Student: Which surface of the target, an Imm31 family immunity protein from Pseudomonadota, does this nanobody cover? Both chains are numbered sequentially, without antibody numbering.

Target: MEYFERVKILSKDPNLSELDSREGVVIGFSETSASIWCAIYVDGKTWMIQENDLVRLGDKVDPQTIYPPSTA

Starting nanobody: QVQLVESGGGLVQPGGSLRLSCAASGFTISSYVMYWVRQAPGKGPEWLSHMDRNGRVYKYTDSVKGRFTISRDNAKNTLYLQMNSLKPDDTAVYYCVAGEKLTNAELYWGQGTQVTVSS

Folding the sequences together gives this model.
């Protein structure tokens, strides 16, 4: 996984049920264990998702299109 | 409601230091994994480091390693980022980010605090 890669969420985890099959962008990592965790920008929100629940799509987005979630 | 409010940003000269604070409300900071993330003008987010629920700090990104230190004060429910030896390239909006235990879950972001390093 690399920063700003497009990924597809493919998971049976109930926590991801509304995100399954959606596409997102890698914007961060947690390198804290044997499992790699990725911060995924999807639908204007950020989720921490285990690498095993992601499929790489093979391209990257322009980093300038990524905005941290804003508050009202 | 989960809220994170960063403060302590400002204008500083190269070589200077700043200490950022992230005041948390709506949750206990020691029950979450806490992150510092920055975004420089015209660039994507950069994930600097994080602290797990037990207070263990994980790998700093190479650009800040040795200069930045993450810490927390559980009694004040506050996360800190001590930034030393600041460089112009450290100019960015700095965000505090929180996630429940390492699991598939939504992350919460603060509003950010601006740090500008310029002579």

Tutor: It covers the target's strands around I27 to S30 and T46 to Q50, plus loops near D13 and P68. The binder's CDR3 pairs with the T46 strand, while its framework lies against target I27, I66 and P68. Every structure and outcome here is a computed prediction, with no experiment behind it.

Student: What do the binder swaps T103V, E106G and L107M do?

Tutor: They are predicted to be severely damaging, leaving no reliable pose. Originally, E106 rests on target W47, and L107 pairs backbones with target T46 while nestling against T46, W47 and M48. Either position could be responsible.

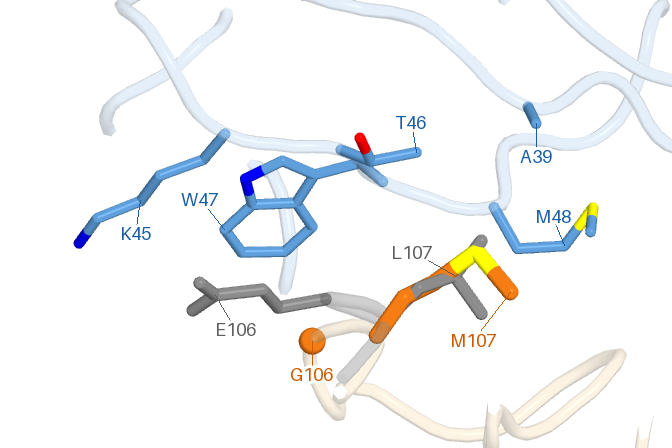
L107M and E106G overlaid on the earlier pose near target T46, W47 and M48, with old side chains gray, new ones orange and target residues blue. The close-ups each come from a single predicted structure, whose polar contacts are dashed; the text goes by what most predictions agree on, which may be fewer bonds.

Student: And K59H, T103V and L107D?

Tutor: This mutant underperforms badly in silico, with no dependable placement. K59 and T103 had little contact to lose, so I suspect aspartate's charge at the largely nonpolar site of L107.

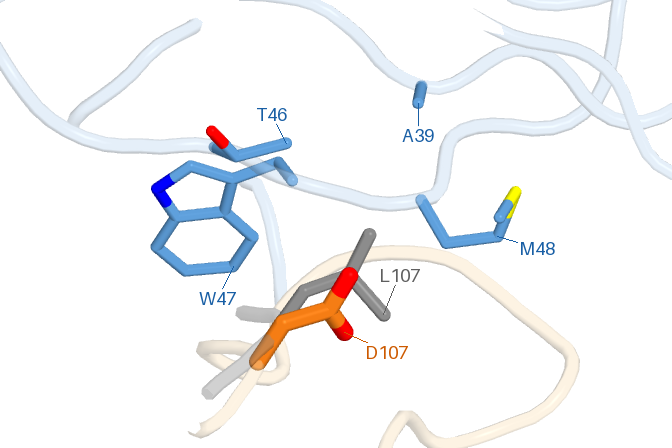
L107D overlaid on the earlier pose beside target A39, T46, W47 and M48.

Student: What about Y58T, L102F and N104Y?

Tutor: It is expected to be a weaker binder. F102 gains contact with target T32 and W37, and T58 stays peripheral. N104 hydrogen-bonded to target D13, N15, Q50 and D53; tyrosine keeps only the D53 bond and adds a backbone bond to M48. Framework contacts with target Q64 and I66 also slip, perhaps because the added bulk shifts the binder.

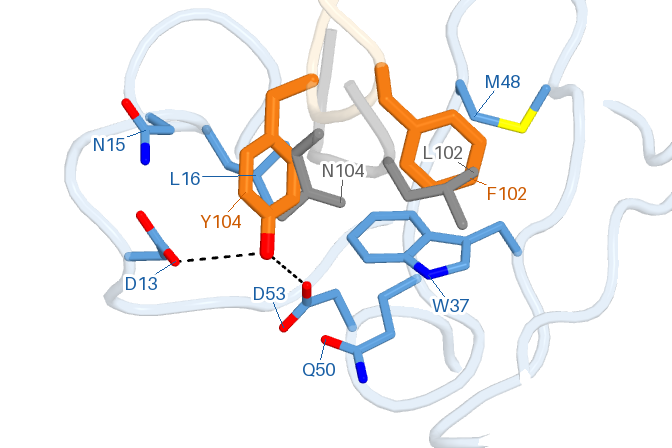
N104Y and L102F with target D13, N15, W37 and D53.

Student: How do H50E and L102I fare?

Tutor: The pair is predicted to be advantageous and becomes the running best. H50 reached only target S30, whereas glutamate also hydrogen-bonds to T32 and the E31 backbone. Its flexible carboxylate plausibly suits these hydroxyl and backbone donors. I102 just grazes target W37, though its share cannot be separated.

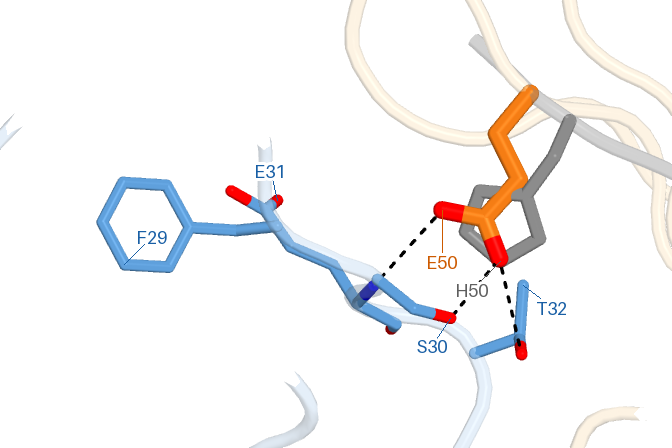
H50E beside target S30, E31 and T32.

Student: On that design, what about K101E, N104I and L107W?

Tutor: A far weaker binder is expected, with no trustworthy pose. K101 had no stable contact, but isoleucine cannot make the side-chain hydrogen bonds of N104, and tryptophan may crowd the space L107 filled.

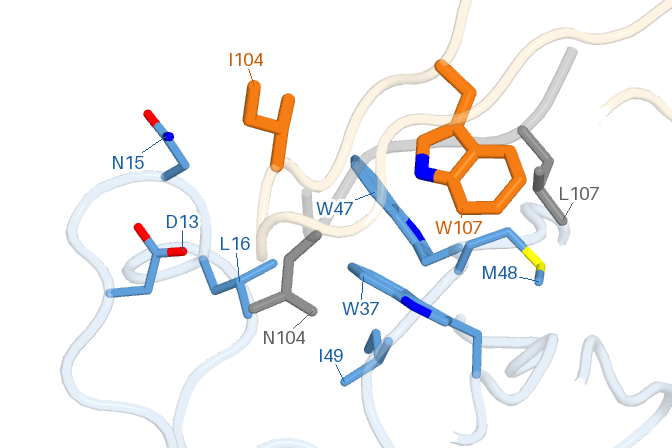
N104I and L107W with target D13, N15, W47 and M48.

Student: And E50L, K101L and L107Q?

Tutor: These are predicted to be highly damaging, and the pose is unresolved. Leucine cannot replace the hydrogen bonds of E50, and glutamine brings a polar group toward target W47 and M48. Both may matter.

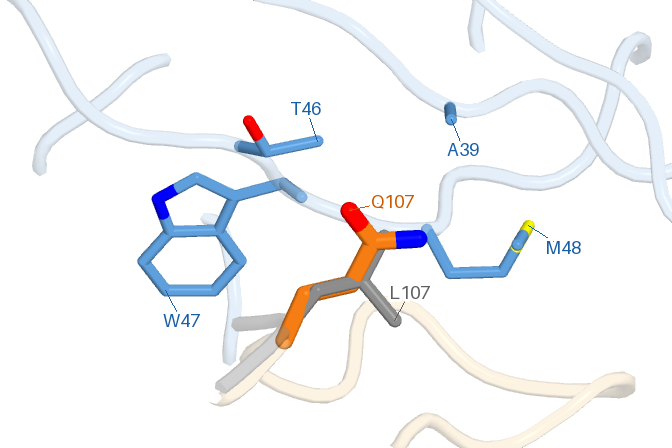
L107Q overlaid on the earlier pose near target T46, W47 and M48.

Student: What happens with Y35S and K59N?

Tutor: The mutant underperforms in silico. Y35 leaned on target M48, and K59 formed a salt bridge with target E31 in the running best. The shorter replacements hold neither contact, and binder W47 and E50 lose hydrogen bonds to the target backbone.

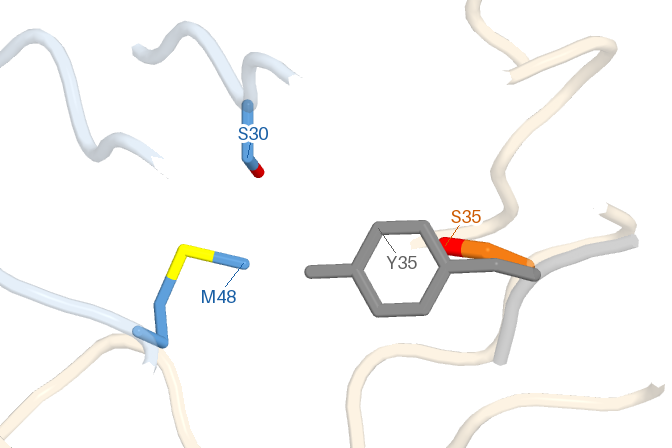
Y35S near target S30 and M48.

Student: How about K101R and N104G?

Tutor: They are predicted to be tolerated, with no gain, so neither is kept. Glycine gives up the polar network of N104 but pairs backbones with target M48. Arginine, unlike the idle lysine, hydrogen-bonds to target S30 and touches T32 and W37, which may compensate.

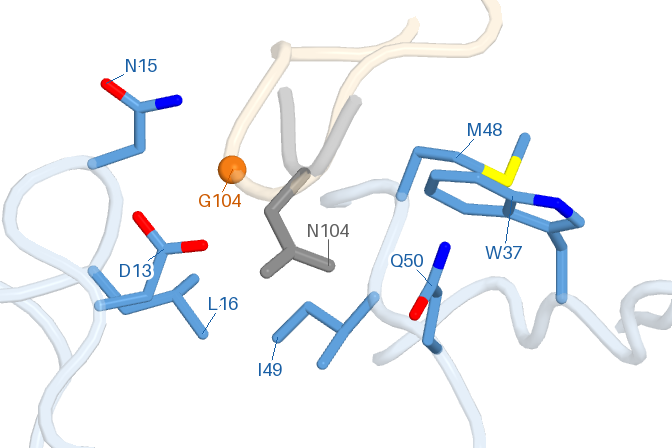
N104G with target D13, N15, M48 and Q50.

Student: And Y58A, K101R and L107F?

Tutor: This combination underperforms sharply in silico and has no reliable pose. Alanine removes the ring that lay on target T32, while phenylalanine may fit the L107 site poorly. Their effects are entangled.

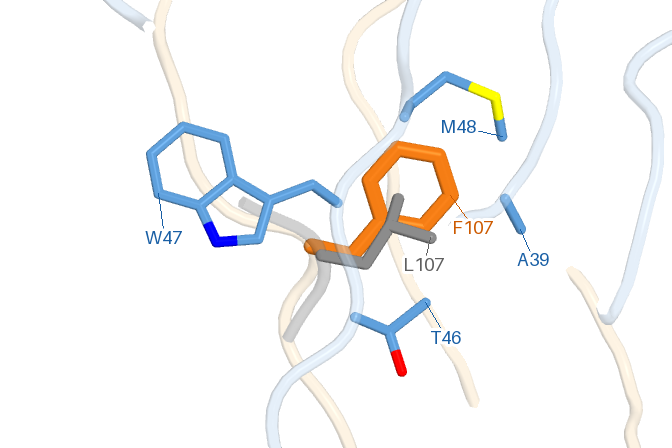
L107F overlaid on the earlier pose beside target A39, T46, W47 and M48.

Student: What of I102L and L107Y?

Tutor: It is expected to be a much weaker binder, without a convincing pose. The starting design docked with L102, so suspicion falls on tyrosine's bulk against target T46, W47 and M48.

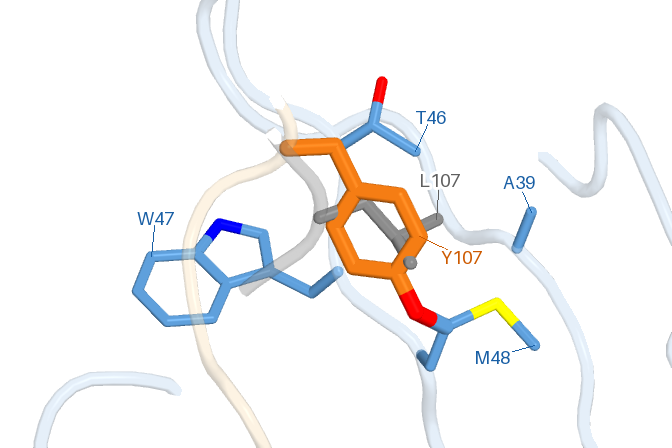
L107Y near target T46, W47 and M48.

Student: What do I29F, T103M and A105S bring?

Tutor: The mutant outperforms in silico and becomes the running best. Position 29 stays clear of the target, S105 keeps alanine's backbone pairing with target M48, and M103 trades a hydrogen bond to target N15 for glancing contacts. None of that explains the gain.

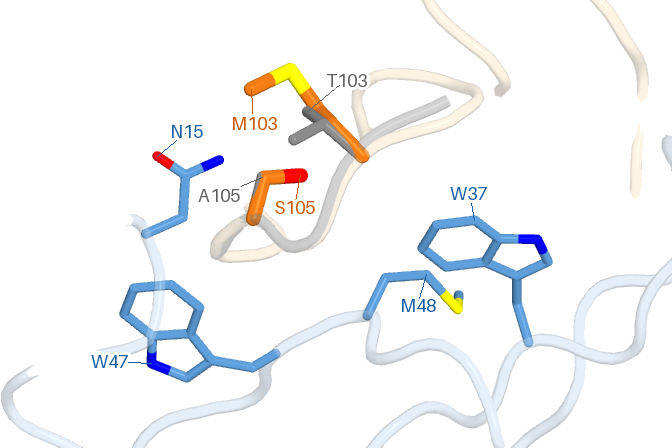
T103M and A105S with target N15, W37, W47 and M48.

Student: From there, V33Y, Y35W and K101G?

Tutor: These are predicted to be tolerated, leaving the running best unchanged. Y33 presses more closely than valine on target T32, while glycine drops the contact K101 had acquired there. W35 rests on target M48 as tyrosine did.

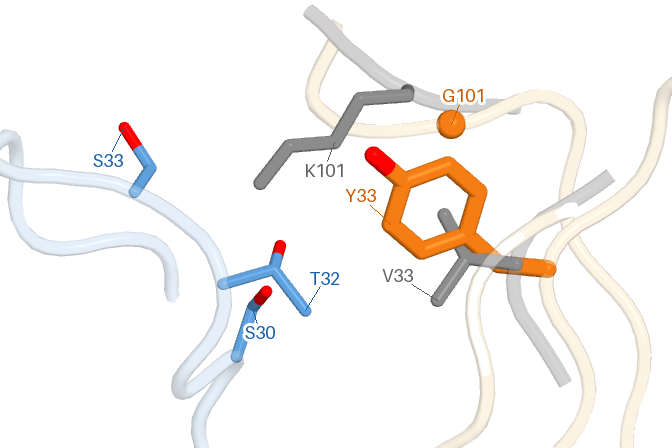
K101G and V33Y near target S30, T32 and S33.

Student: And Y58W, I102A and L107D?

Tutor: The prediction is heavily damaging, with no credible pose. Y58 lay on target E31 and T32, and I102 only brushed target W37. Aspartate at 107 is again my suspect, though it is never tried alone.

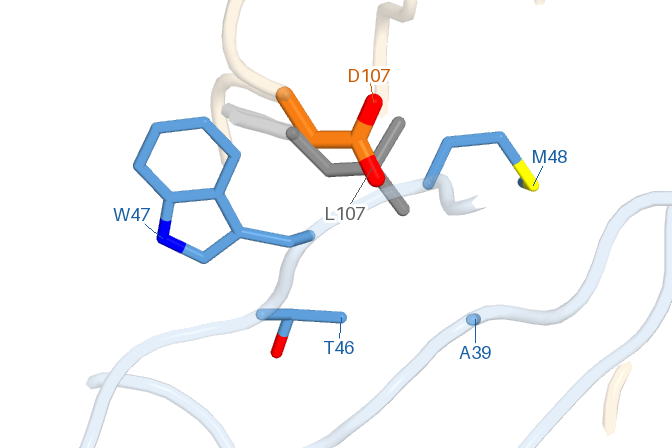
L107D overlaid on the earlier pose near target T46, W47 and M48.

Student: What about V33Y, E50H and I102L?

Tutor: Expect a much weaker binder. Histidine keeps target S30 but loses glutamate's bonds to T32 and the E31 backbone. Y33 and L102 make no lasting contact, and binder N104 loses hold of target N15 and I49.

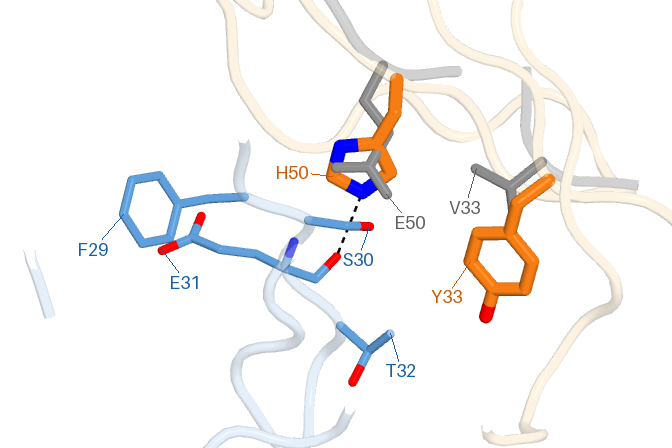
E50H and V33Y with target S30, E31 and T32.

Student: And Y35W with K101G?

Tutor: The pair performs about level in silico and is not kept. W35 preserves the contact with target M48, while glycine lets go of target T32. The result is similar with V33Y included, so that swap adds little in this setting.

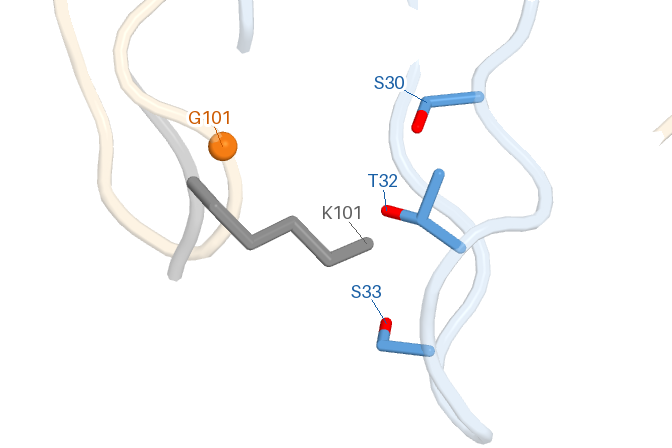
K101G near target S30, T32 and S33.

Student: How do V33Y, Y58A and K101G fare?

Tutor: This is expected to be a stronger binder and becomes the running best. Y33 only skims target T32, and the other swaps shed contacts with target E31 and T32. Elsewhere, binder P45 reaches target F4, K59 bonds to the target's E31 backbone, and binder W47 moves its hydrogen bond from target I27 to F29. Trimming side chains may let the binder settle differently.

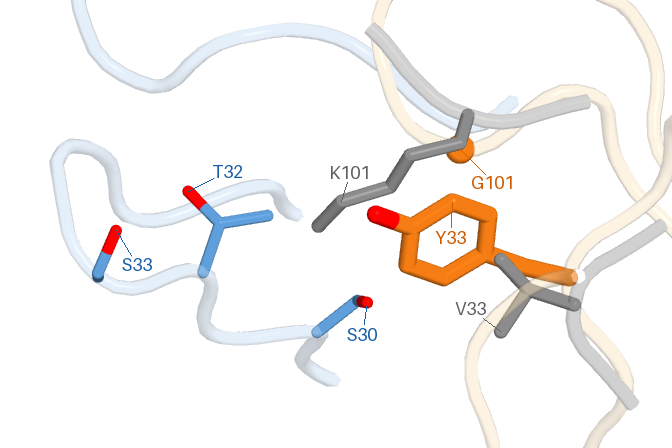
K101G and V33Y beside target S30, T32 and S33.

Student: And E50H, G101S and S105A?

Tutor: They are predicted to be very damaging. Histidine touches target S30 but loses glutamate's hydrogen bonds, and binder K59 loses its bond to the target's E31 backbone. S101 makes only fleeting contact and A105 keeps its backbone pairing, which points toward position 50.

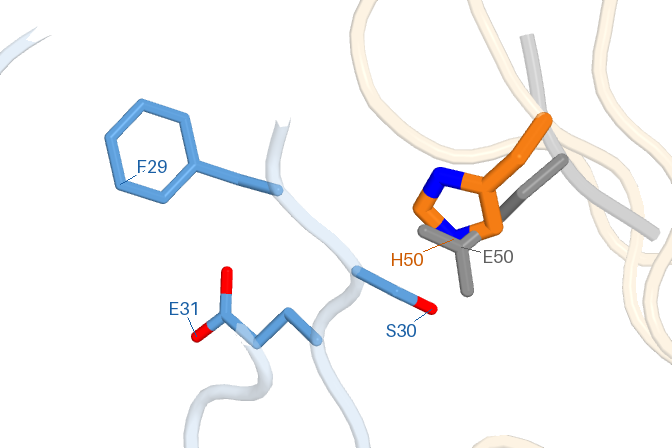
E50H with target F29, S30 and E31.

Student: Which design is best overall?

Tutor: The one carrying I29F, V33Y, H50E, Y58A, K101G, L102I, T103M and A105S. It far outperforms the start in silico, with a confidently modelled interface.

Final nanobody: QVQLVESGGGLVQPGGSLRLSCAASGFTFSSYYMYWVRQAPGKGPEWLSEMDRNGRVAKYTDSVKGRFTISRDNAKNTLYLQMNSLKPDDTAVYYCVAGEGIMNSELYWGQGTQVTVSS

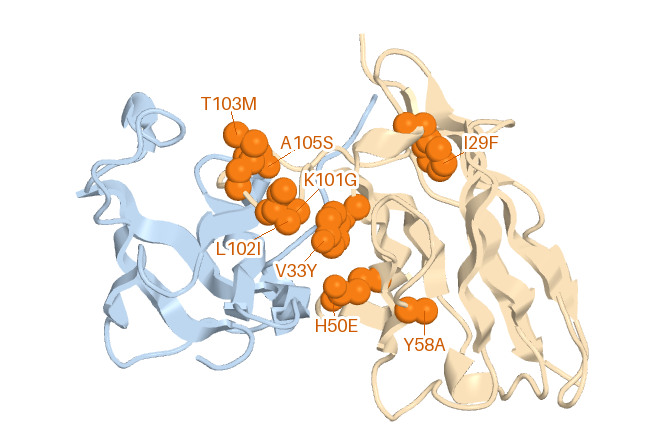
The whole final complex, with the target pale blue, the binder pale orange and side chains that differ from the start as orange spheres.

Student: So what does this target want from a binder?

Tutor: The predictions favor CDR3 backbone pairing through positions 105 and 107 with target M48 and T46, with leucine at 107. Every mutant replacing that leucine loses its pose, though all carry other swaps. They also favor glutamate at 50 for target S30 and the E31 backbone, an aromatic at 35 against target M48, and lysine at 59 near target E31. Asparagine at 104 suits target D13 and D53, although glycine is tolerated alongside R101.

The retained framework supplies the rest: binder W47 against target I27 and A39, and binder Q39, P45, Y95 and W109 around target I66 to P69. Positions 58 and 101 can be small. The models argue against replacing L107, restoring histidine at 50, shortening 35 and 59 together and, more tentatively, placing bulk at 104.